Student: The site on YdfA, a protein from Enterobacterales, is largely helical and mixes leucines and tyrosines with charged side chains. How does an antibody cover the greasy parts without stranding the charges away from water?

The target sequence: MDEKEVNFSLSYEQLTRIAEERIRECNLDKNGYLYGRELEKASALLLFWHRLAISGYTRVTGNERVEADLARLKALIVGKEV

The starting antibody Fv: VH: EVQLVQSGAEVKKPGESLKISCKGSGYTDPDYSVGWVRQMPGKGLEWMGIIPTLLDYTRYSPSFQGQVTISADKSITTAYLQWSSLKASDTAMYYCARASPVLPYRLGHWGQGTLVTVSS VL: DIVMTQTPLSSPVTLGQPASISCRSSQSLTDNDGDILLYWLQQRPGQPPRLLIYELSNRFSGVPDRFSGSGAGTDFTLKISRVEAEDVGVYYCMQGITGLITFGGGTKVEIK

Predicted starting complex, target first:
């Protein structure tokens, strides 16, 4: 019996919303006892989202939308740098 | 294979500035974290701080906050440790260590060390 | 700050015999997922540190199986089942749970 590759779809907006929800669940209180571990978790979520976003959203060049969302999600983790 | 090569030994006088480097190679992941560790002659290890390049956010040990600057240039995979005004008490061996951004405390790769000697 | 206290300061061992190094933390190193963020480093004479054990008991790549880590609560142990000449050096425990890393004071293993 041949096993076929399973294909599925997820919109860019759904992917980004799921990643954002998970990042917001991290407790990023800089004075918190577990801050170091929570920062690691948030960073891993951001990295994974970014890898998926650049793989699925565009095949040619950088995408202003992806870069804007990267900056926005990063700001949830370490605050706004503006 | 991941490798970290630090800049060469330095002999300096008190009050001089210094910037030492830690250049990485063999990365497949464009993001990384670099930590810095001080070892004073005959002493144990002291954590100085870490820069996870994904977040652009340096975290310093309280003893070193305001005493040194940790920075990175991602385009050349190089991290830096910098003093604006060296003191004799800065004489030590300095190591860099690298981890992925998702496991910043699993310090699996270490530089060879940079000996800094500060004497009048 | 989490204080990491190592004992003994020096551990002279006969070749081929076991060595045991203790580390105690001033607070829990267990995160929300049940992982214990305790690490062991080895520094051979004249060399940089190297990672031996991560997250309590996991050997890092290339580390011989004679090294093992264990612990419960705030008490942790590194064991070397049969000490070899190349195991001479200083061993450090390290915690990473708060993002403010601290090291133990080190334990020197030497051949007597």
């Amino acid at each position: 019996m041949d096993e076929k590759e399973v294909n599925f779809s997820l919109s860019y907006e759904q992917l980004t919303r799921i990643a954002e929800e998970r990042i917001r669940e991290c407790n990023l209180d800089k004075n918190g006892y577990l801050y170091g571990r929570e920062l690691e978790k948030a960073s891993a979520l951001l990295l994974f989202w970014h890898r998926l976003a650049i793989s699925g959203y565009t095949r040619v060049t950088g995408n202003e939308r992806v870069e804007a969302d990267l900056a926005r999600l990063k700001a949830l983790i370490v605050g706004k740098e503006v | 294979e991941v490798q970290l090569v630090q800049s060469g030994a330095e002999v300096k006088k008190p009050g001089e500035s210094l910037k030492i480097s830690c250049k990485g190679s063999g990365y497949t992941d464009p993001d990384y974290s670099v930590g810095w560790v001080r070892q004073m002659p005959g002493k144990g290890l002291e954590w100085m701080g870490i820069i996870p390049t994904l977040l652009d956010y340096t975290r310093y040990s309280p003893s070193f906050q305001g005493q040194v600057t940790i920075s990175a240039d991602k385009s050349i995979t190089t991290a830096y440790l910098q003093w604006s005004s060296l003191k004799a008490s800065d004489t030590a061996m300095y190591y860099c260590a690298r981890a992925s951004p998702v496991l910043p405390y699993r310090l699996g790769h270490w530089g060879q060390g940079t000996l800094v000697t500060v004497s009048s | 700050d989490i204080v990491m206290t190592q004992t003994p300061l020096s551990s002279p061992v006969t070749l081929g015999q076991p060595a045991s190094i203790s580390c105690r933390s001033s607070q829990s190193l267990t995160d929300n997922d049940g992982d214990i963020l305790l690490y062991w480093l080895q520094q051979r004479p004249g060399q940089p540190p190297r990672l031996l054990i991560y997250e309590l008991s996991n050997r890092f790549s290339g580390v011989p199986d004679r090294f093992s880590g264990s612990g419960a609560g705030t008490d942790f142990t590194l064991k070397i089942s049969r000490v070899e000449a190349e195991d001479v050096g200083v061993y450090y425990c390290m915690q990473g749970i708060t993002g403010l890393i601290t090291f133990g004071g080190g334990t020197k293993v030497e051949i007597k």

Tutor: It needs nonpolar and polar partners side by side. All structures and binding effects here are predicted by computation, not measured. Numbering runs sequentially along each chain, not by an antibody scheme. Antibody residues carry a heavy-chain or light-chain label; all others are the target's.

Student: The first round is heavy-chain L103Q + P104L, in CDR-H3. What happens?

Tutor: Predicted affinity is much higher, and this becomes the parent sequence. The proline rests against Glu40; the new leucine also reaches Leu39 and makes a backbone hydrogen bond to Glu40. Replacing proline frees a backbone NH, a plausible benefit. The glutamine, like its predecessor, only grazes Glu40, though neither change is tested alone.

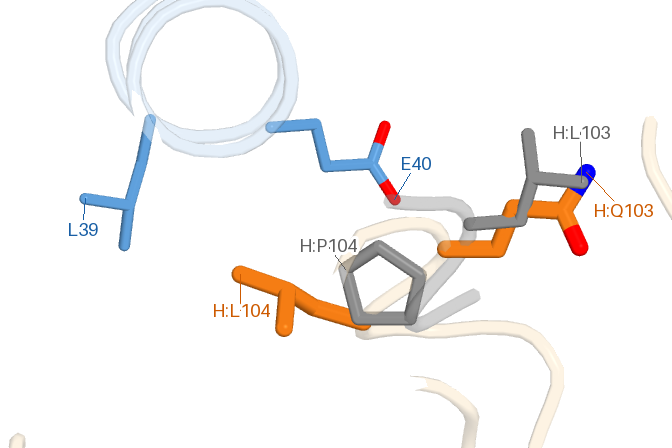
Heavy-chain L103Q + P104L beside Leu39 and Glu40, with old side chains gray, new ones orange and target residues blue. Each close-up shows one of several predicted models, with close polar atoms joined by dashes; only those that persist from model to model count as bonds in the text.

Student: What about heavy-chain P52F + light-chain D31G?

Tutor: The predicted effect is positive, and both are kept. In CDR-H2, phenylalanine meets Leu39 where proline has no steady contact, probably burying more nonpolar surface. In CDR-L1, glycine gives up a salt bridge to Arg37, but light-chain Asp33 forms one. Heavy-chain Asp56 also pairs with Lys74.

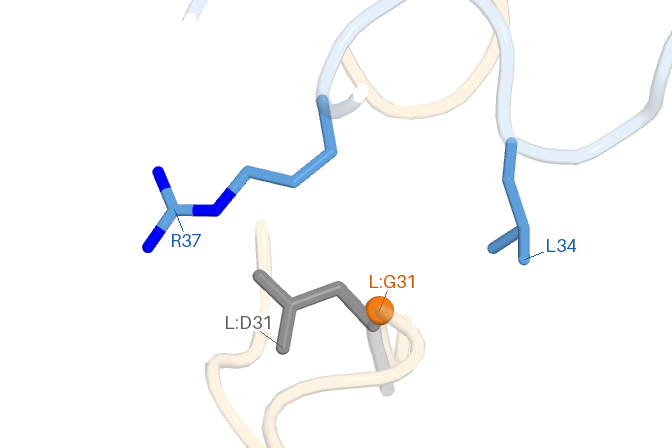
Light-chain D31G with target Leu34 and Arg37.

Student: And heavy-chain F52P + Y57D?

Tutor: Predicted affinity is about level, so the parent sequence stays. Restoring proline loses the Leu39 contact, while aspartate replaces the tyrosine's packing against Lys30 with a salt bridge. The bridge to Lys74 goes, and the gains and losses may cancel.

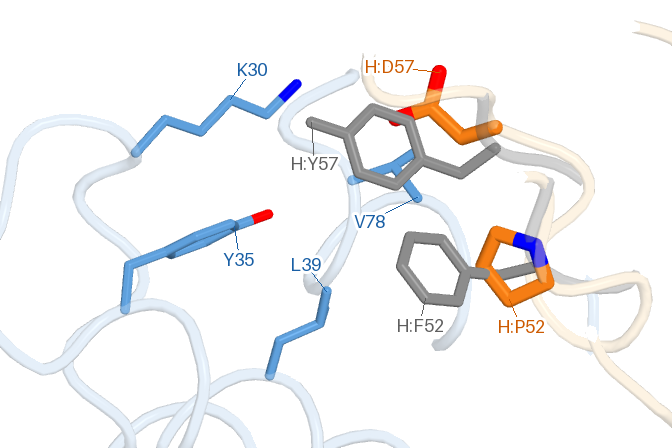
Heavy-chain F52P + Y57D with target Lys30, Tyr35, Leu39 and Val78.

Student: How does heavy-chain D31L + L54G fare?

Tutor: It is far less likely to bind, by the model, and is dropped. The CDR-H1 aspartate's salt bridge to Arg51 disappears, and in CDR-H2 glycine cannot cover Ser43, Leu46 and Leu47 as leucine does. Uncovering that mostly greasy patch could be costly, but either change may contribute.

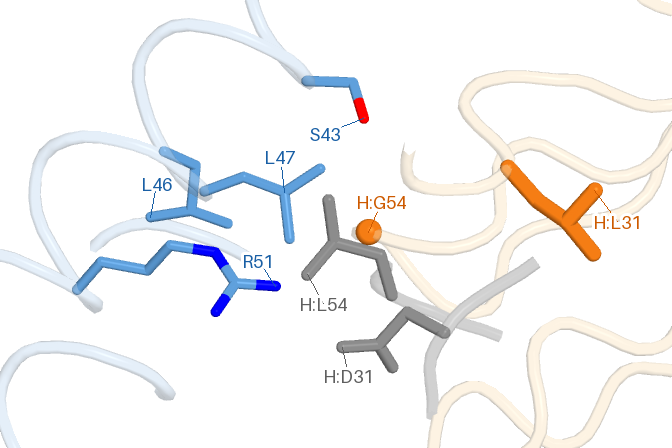
Heavy-chain D31L + L54G with target Ser43, Leu46, Leu47 and Arg51.

Student: What comes of heavy-chain L54W + light-chain L37Q?

Tutor: Predicted affinity is lower, so neither is kept. Tryptophan hydrogen-bonds to Ser43 and retains Leu47 but loses Leu46. Glutamine only brushes Arg37, which the light-chain leucine lies against. New hydrogen bonding apparently fails to repay the lost packing.

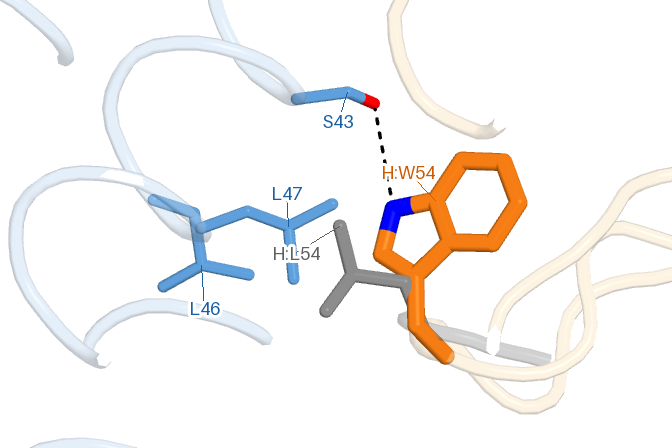
Heavy-chain L54W with target Ser43, Leu46 and Leu47.

Student: And light-chain D35N alone?

Tutor: The predicted effect is neutral, and the parent sequence stands. Asparagine still lies against Arg37, but the salt bridges from this position and light-chain Glu55 go. Light-chain Asp33 may offer that arginine enough countercharge.

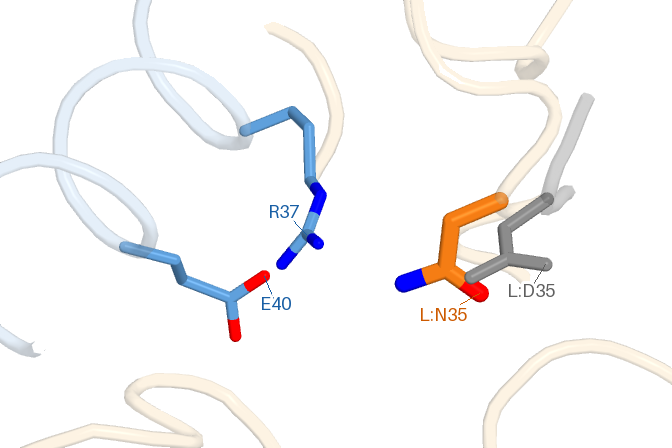
Light-chain D35N with target Arg37 and Glu40.

Student: What does heavy-chain Y105A + light-chain D33Y do?

Tutor: Its predicted effect is negative, and it is set aside. Alanine loses the CDR-H3 tyrosine's packing against Gly36 and Glu40 and its hydrogen bond to the Gly36 backbone. The new light-chain tyrosine touches Arg37 but cannot pair with its charge as aspartate does. Either loss could matter.

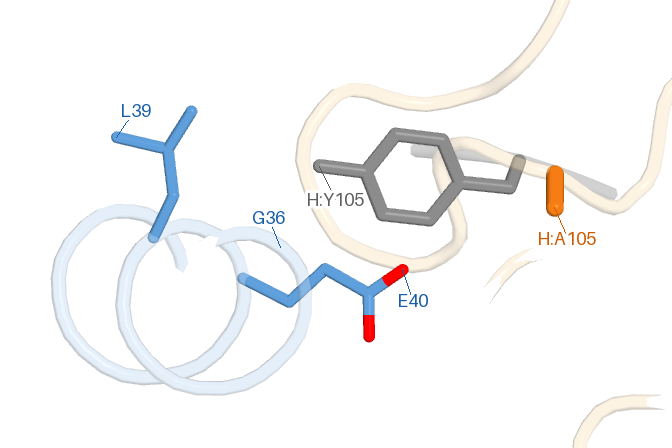
Heavy-chain Y105A with target Gly36, Leu39 and Glu40.

Student: The next round is heavy-chain R59D + light-chain D35W.

Tutor: It is about as likely to bind, by the model, and is not adopted. Arginine touches Tyr35 and hydrogen-bonds to the Lys30 backbone; aspartate instead pairs with that lysine's charge. Tryptophan rests on Arg37 without the old salt bridge. This looks like an even trade.

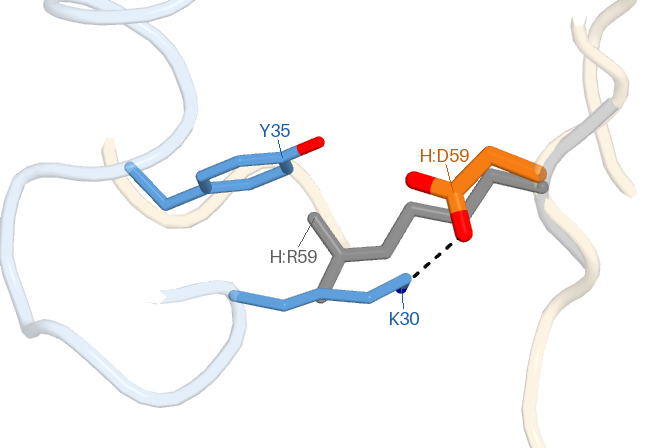
Heavy-chain R59D with target Lys30 and Tyr35.

Student: How about heavy-chain L55M + light-chain G96Y?

Tutor: Predicted affinity is far lower, so both are discarded. Methionine keeps Ile77 and Val78 but exchanges Leu39 for Leu46 and Lys74. In CDR-L3, glycine only skims Gly36, whereas tyrosine packs against and hydrogen-bonds to Glu40. The Lys74 salt bridge is lost. The added bulk may shift the interface, but the contacts do not clearly explain so large a drop.

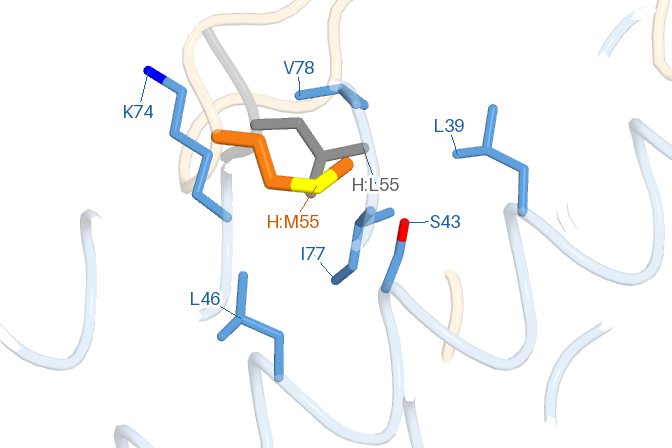
Heavy-chain L55M with target Leu39, Leu46, Lys74, Ile77 and Val78.

Student: What about light-chain N32Y?

Tutor: The model makes it less likely to bind, so asparagine stays. That small amide touches Leu34 and hydrogen-bonds to Glu38. Tyrosine gives up both interactions to lie across Arg37, Glu38 and Lys41, charged neighbours that probably suit a large ring less well.

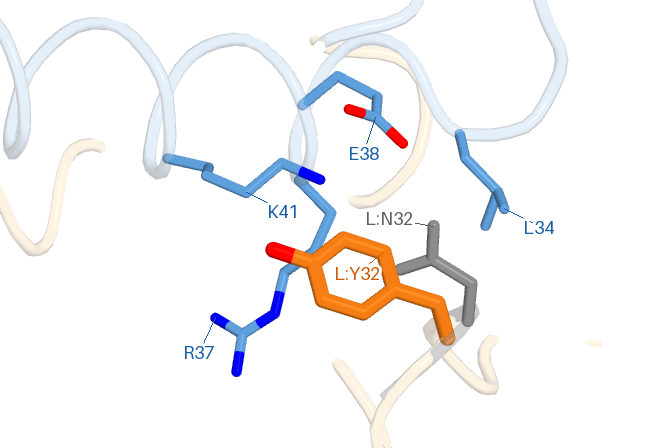
Light-chain N32Y with target Leu34, Arg37, Glu38 and Lys41.

Student: And heavy-chain D31E?

Tutor: Predicted affinity hardly moves, and the parent sequence remains. The longer acid loses the Arg51 salt bridge and finds no steady partner. That bridge therefore seems dispensable, which casts suspicion on heavy-chain L54G in the earlier pair.

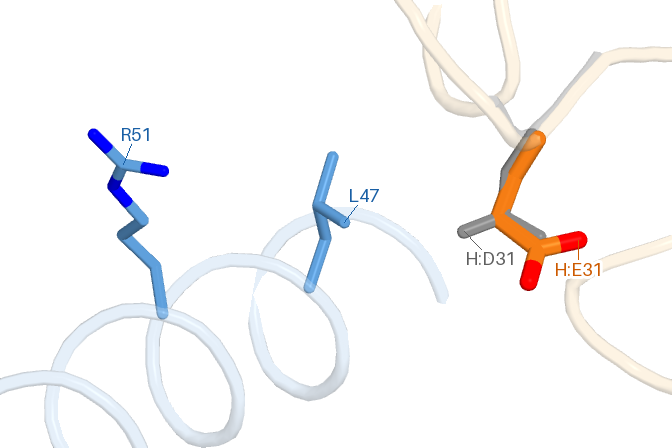
Heavy-chain D31E with target Leu47 and Arg51.

Student: What follows from heavy-chain D56Y + light-chain L29W?

Tutor: The predicted effect is strongly negative, and neither carries forward. Tyrosine forfeits the Lys74 salt bridge and merely grazes Glu81. Tryptophan loses the leucine's faint contact with Tyr33, and nearby light-chain Asn32 lets go of Leu34 and Glu38. The Lys74 bridge also vanishes in a neutral round, so a disturbed CDR-L1 may share the blame.

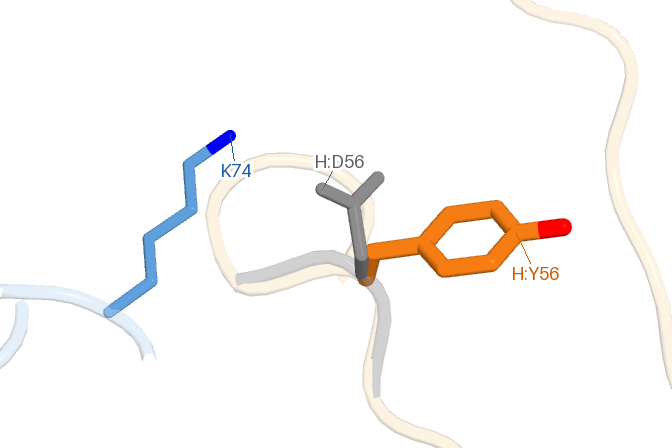
Heavy-chain D56Y with target Lys74.

Student: And light-chain N32F + G99R?

Tutor: That design is much less likely to bind, by the model, and is dropped. No reliable bound structure emerges, so its contacts are unknown. Phenylalanine cannot supply the asparagine's hydrogen bond to Glu38, and arginine might crowd the glycine's spot near Gly36, but that is conjecture.

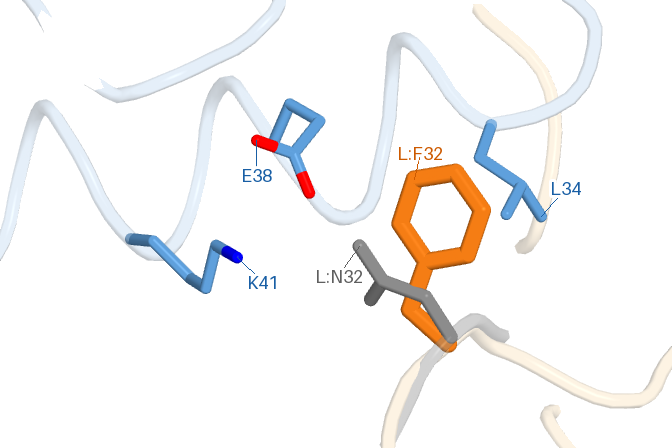
Light-chain N32F with target Leu34, Glu38 and Lys41.

Student: What does heavy-chain L54I give?

Tutor: Lower predicted affinity, so leucine is retained. Isoleucine keeps Leu46 and Leu47 but misses Ser43, and light-chain Thr98 loses Tyr33. Branching closer to the backbone may fit this helix face less well, despite equal size.

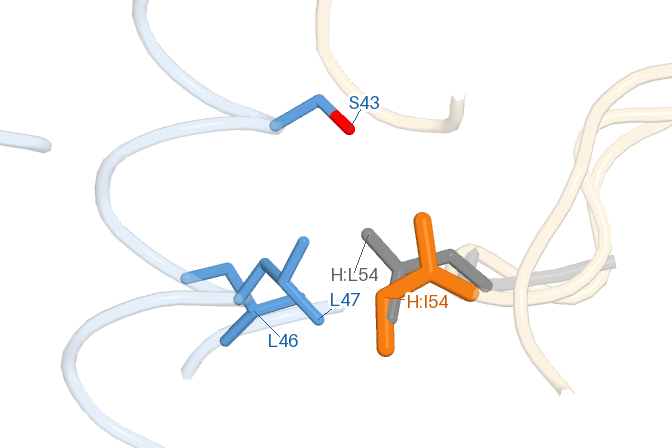
Heavy-chain L54I with target Ser43, Leu46 and Leu47.

Student: And heavy-chain L54F + light-chain N32D?

Tutor: The predicted effect is about nil, leaving the parent sequence in place. Phenylalanine holds Leu46 and Leu47 and trades Ser43 for Leu70. Aspartate keeps Leu34 and pairs with Lys41, but faces the like charge of Glu38 in place of a hydrogen bond. These effects may offset each other.

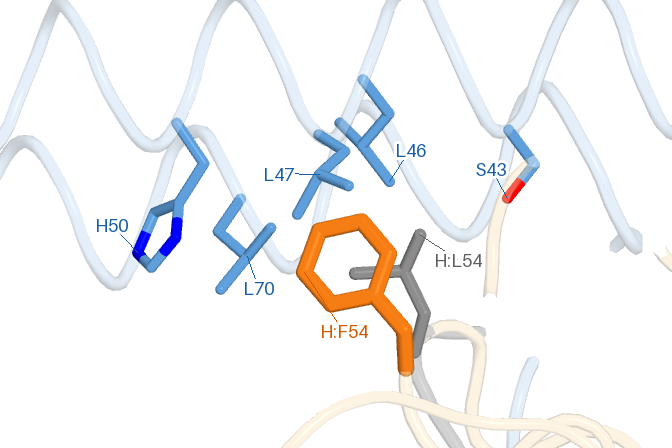
Heavy-chain L54F with target Ser43, Leu46, Leu47, His50 and Leu70.

Student: How does light-chain S28W + G99H do?

Tutor: Predicted affinity is much lower, and both are rejected. The serine hydrogen-bonds to Tyr33 and the glycine sits near Gly36, but the model cannot place the variant with confidence. This echoes the other pair that enlarges light-chain Gly99, although neither isolates it.

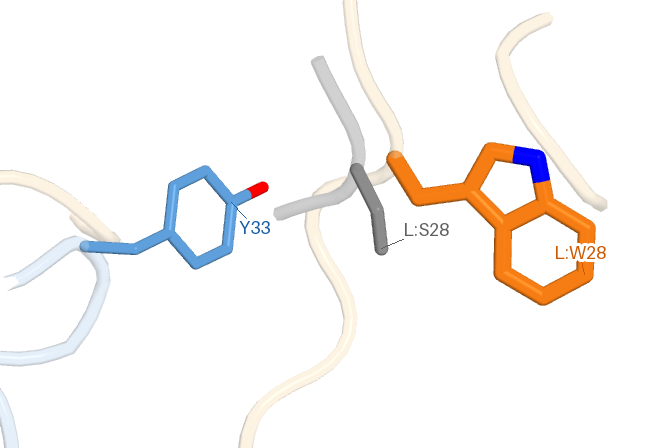
Light-chain S28W with target Tyr33.

Student: What about light-chain G96A?

Tutor: It is more likely to bind, by the model, and becomes the parent sequence. Alanine, like glycine, only skims Gly36, so direct contact does not explain the gain. Elsewhere, heavy-chain Tyr57 reaches Leu39, and Ser43 exchanges heavy-chain Leu54 for heavy-chain Leu104 and a backbone hydrogen bond from heavy-chain Pro101. The methyl group may steady CDR-L3 and settle the neighbouring loops.

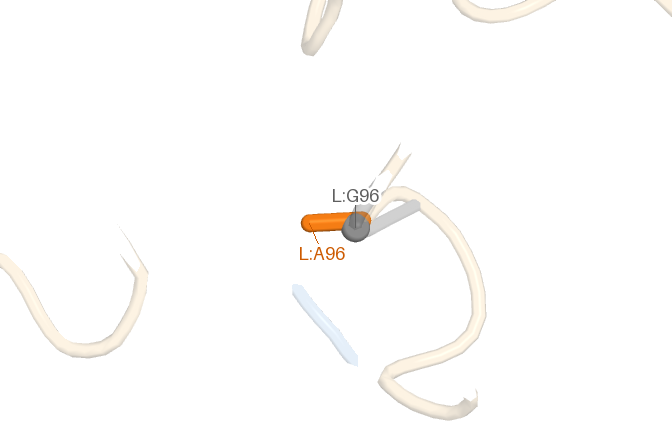
Close-up of light-chain G96A, with no target residue near enough to be drawn.

Student: And light-chain T98S?

Tutor: Predicted affinity is essentially unchanged, so threonine stays. Serine loses the packing against Tyr33 but makes a backbone-to-backbone hydrogen bond with Gly36, while light-chain Ile97 gains one with Arg37. These may compensate for the missing methyl group.

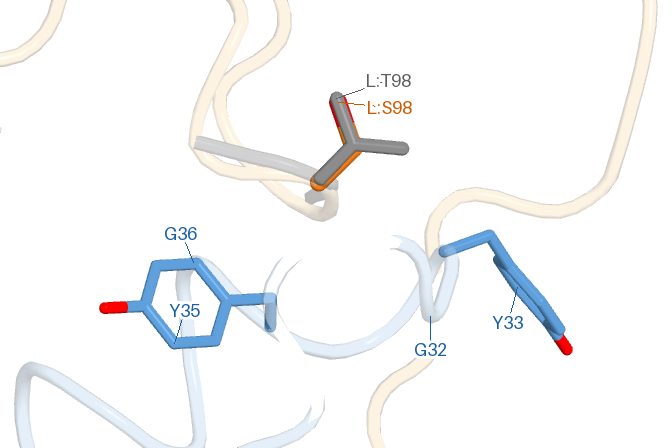
Light-chain T98S with target Gly32, Tyr33, Tyr35 and Gly36.

Student: Which design is best overall?

Tutor: The one with heavy-chain P52F + L103Q + P104L and light-chain D31G + G96A. Its predicted affinity is far higher than the starting antibody's, and its interface is modelled with confidence.

Its sequence: VH: EVQLVQSGAEVKKPGESLKISCKGSGYTDPDYSVGWVRQMPGKGLEWMGIIFTLLDYTRYSPSFQGQVTISADKSITTAYLQWSSLKASDTAMYYCARASPVQLYRLGHWGQGTLVTVSS VL: DIVMTQTPLSSPVTLGQPASISCRSSQSLTGNDGDILLYWLQQRPGQPPRLLIYELSNRFSGVPDRFSGSGAGTDFTLKISRVEAEDVGVYYCMQAITGLITFGGGTKVEIK

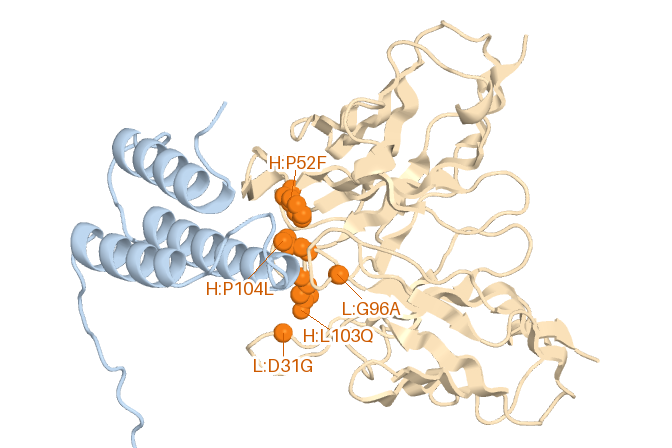
The whole final complex, with the target pale blue, the antibody pale orange and side chains that differ from the start as orange spheres.

Student: So what does this target want from a binder?

Tutor: The predictions favor nonpolar cover for its helices. Heavy-chain Phe52, heavy-chain Leu55, heavy-chain Tyr57 and heavy-chain Leu104 gather around Leu39, and the last also hydrogen-bonds to Glu40 through its backbone. Heavy-chain Leu54 covers Leu46 and Leu47; phenylalanine there is tolerated in a pair, while isoleucine is disfavored. The ring of heavy-chain Tyr105 lies over Gly36 and Glu40, and light-chain Ile97 covers Tyr33 and Leu34 in the target's loop.

Around that core, they favor polar partners: the small amide of light-chain Asn32 for Glu38 and Lys41, acids such as light-chain Asp33 for Arg37, and heavy-chain Asp56 for Lys74. Not every salt bridge counts, since those from heavy-chain Asp31 and light-chain Asp35 can go with little predicted cost.

In CDR-L3 they favor small residues, with alanine at light-chain position 96 and glycine at light-chain position 99. They argue against a ring at light-chain position 32 and, on the less certain evidence of paired changes, against bulk at those CDR-L3 positions or stripping the side chains from heavy-chain Leu54 and heavy-chain Tyr105.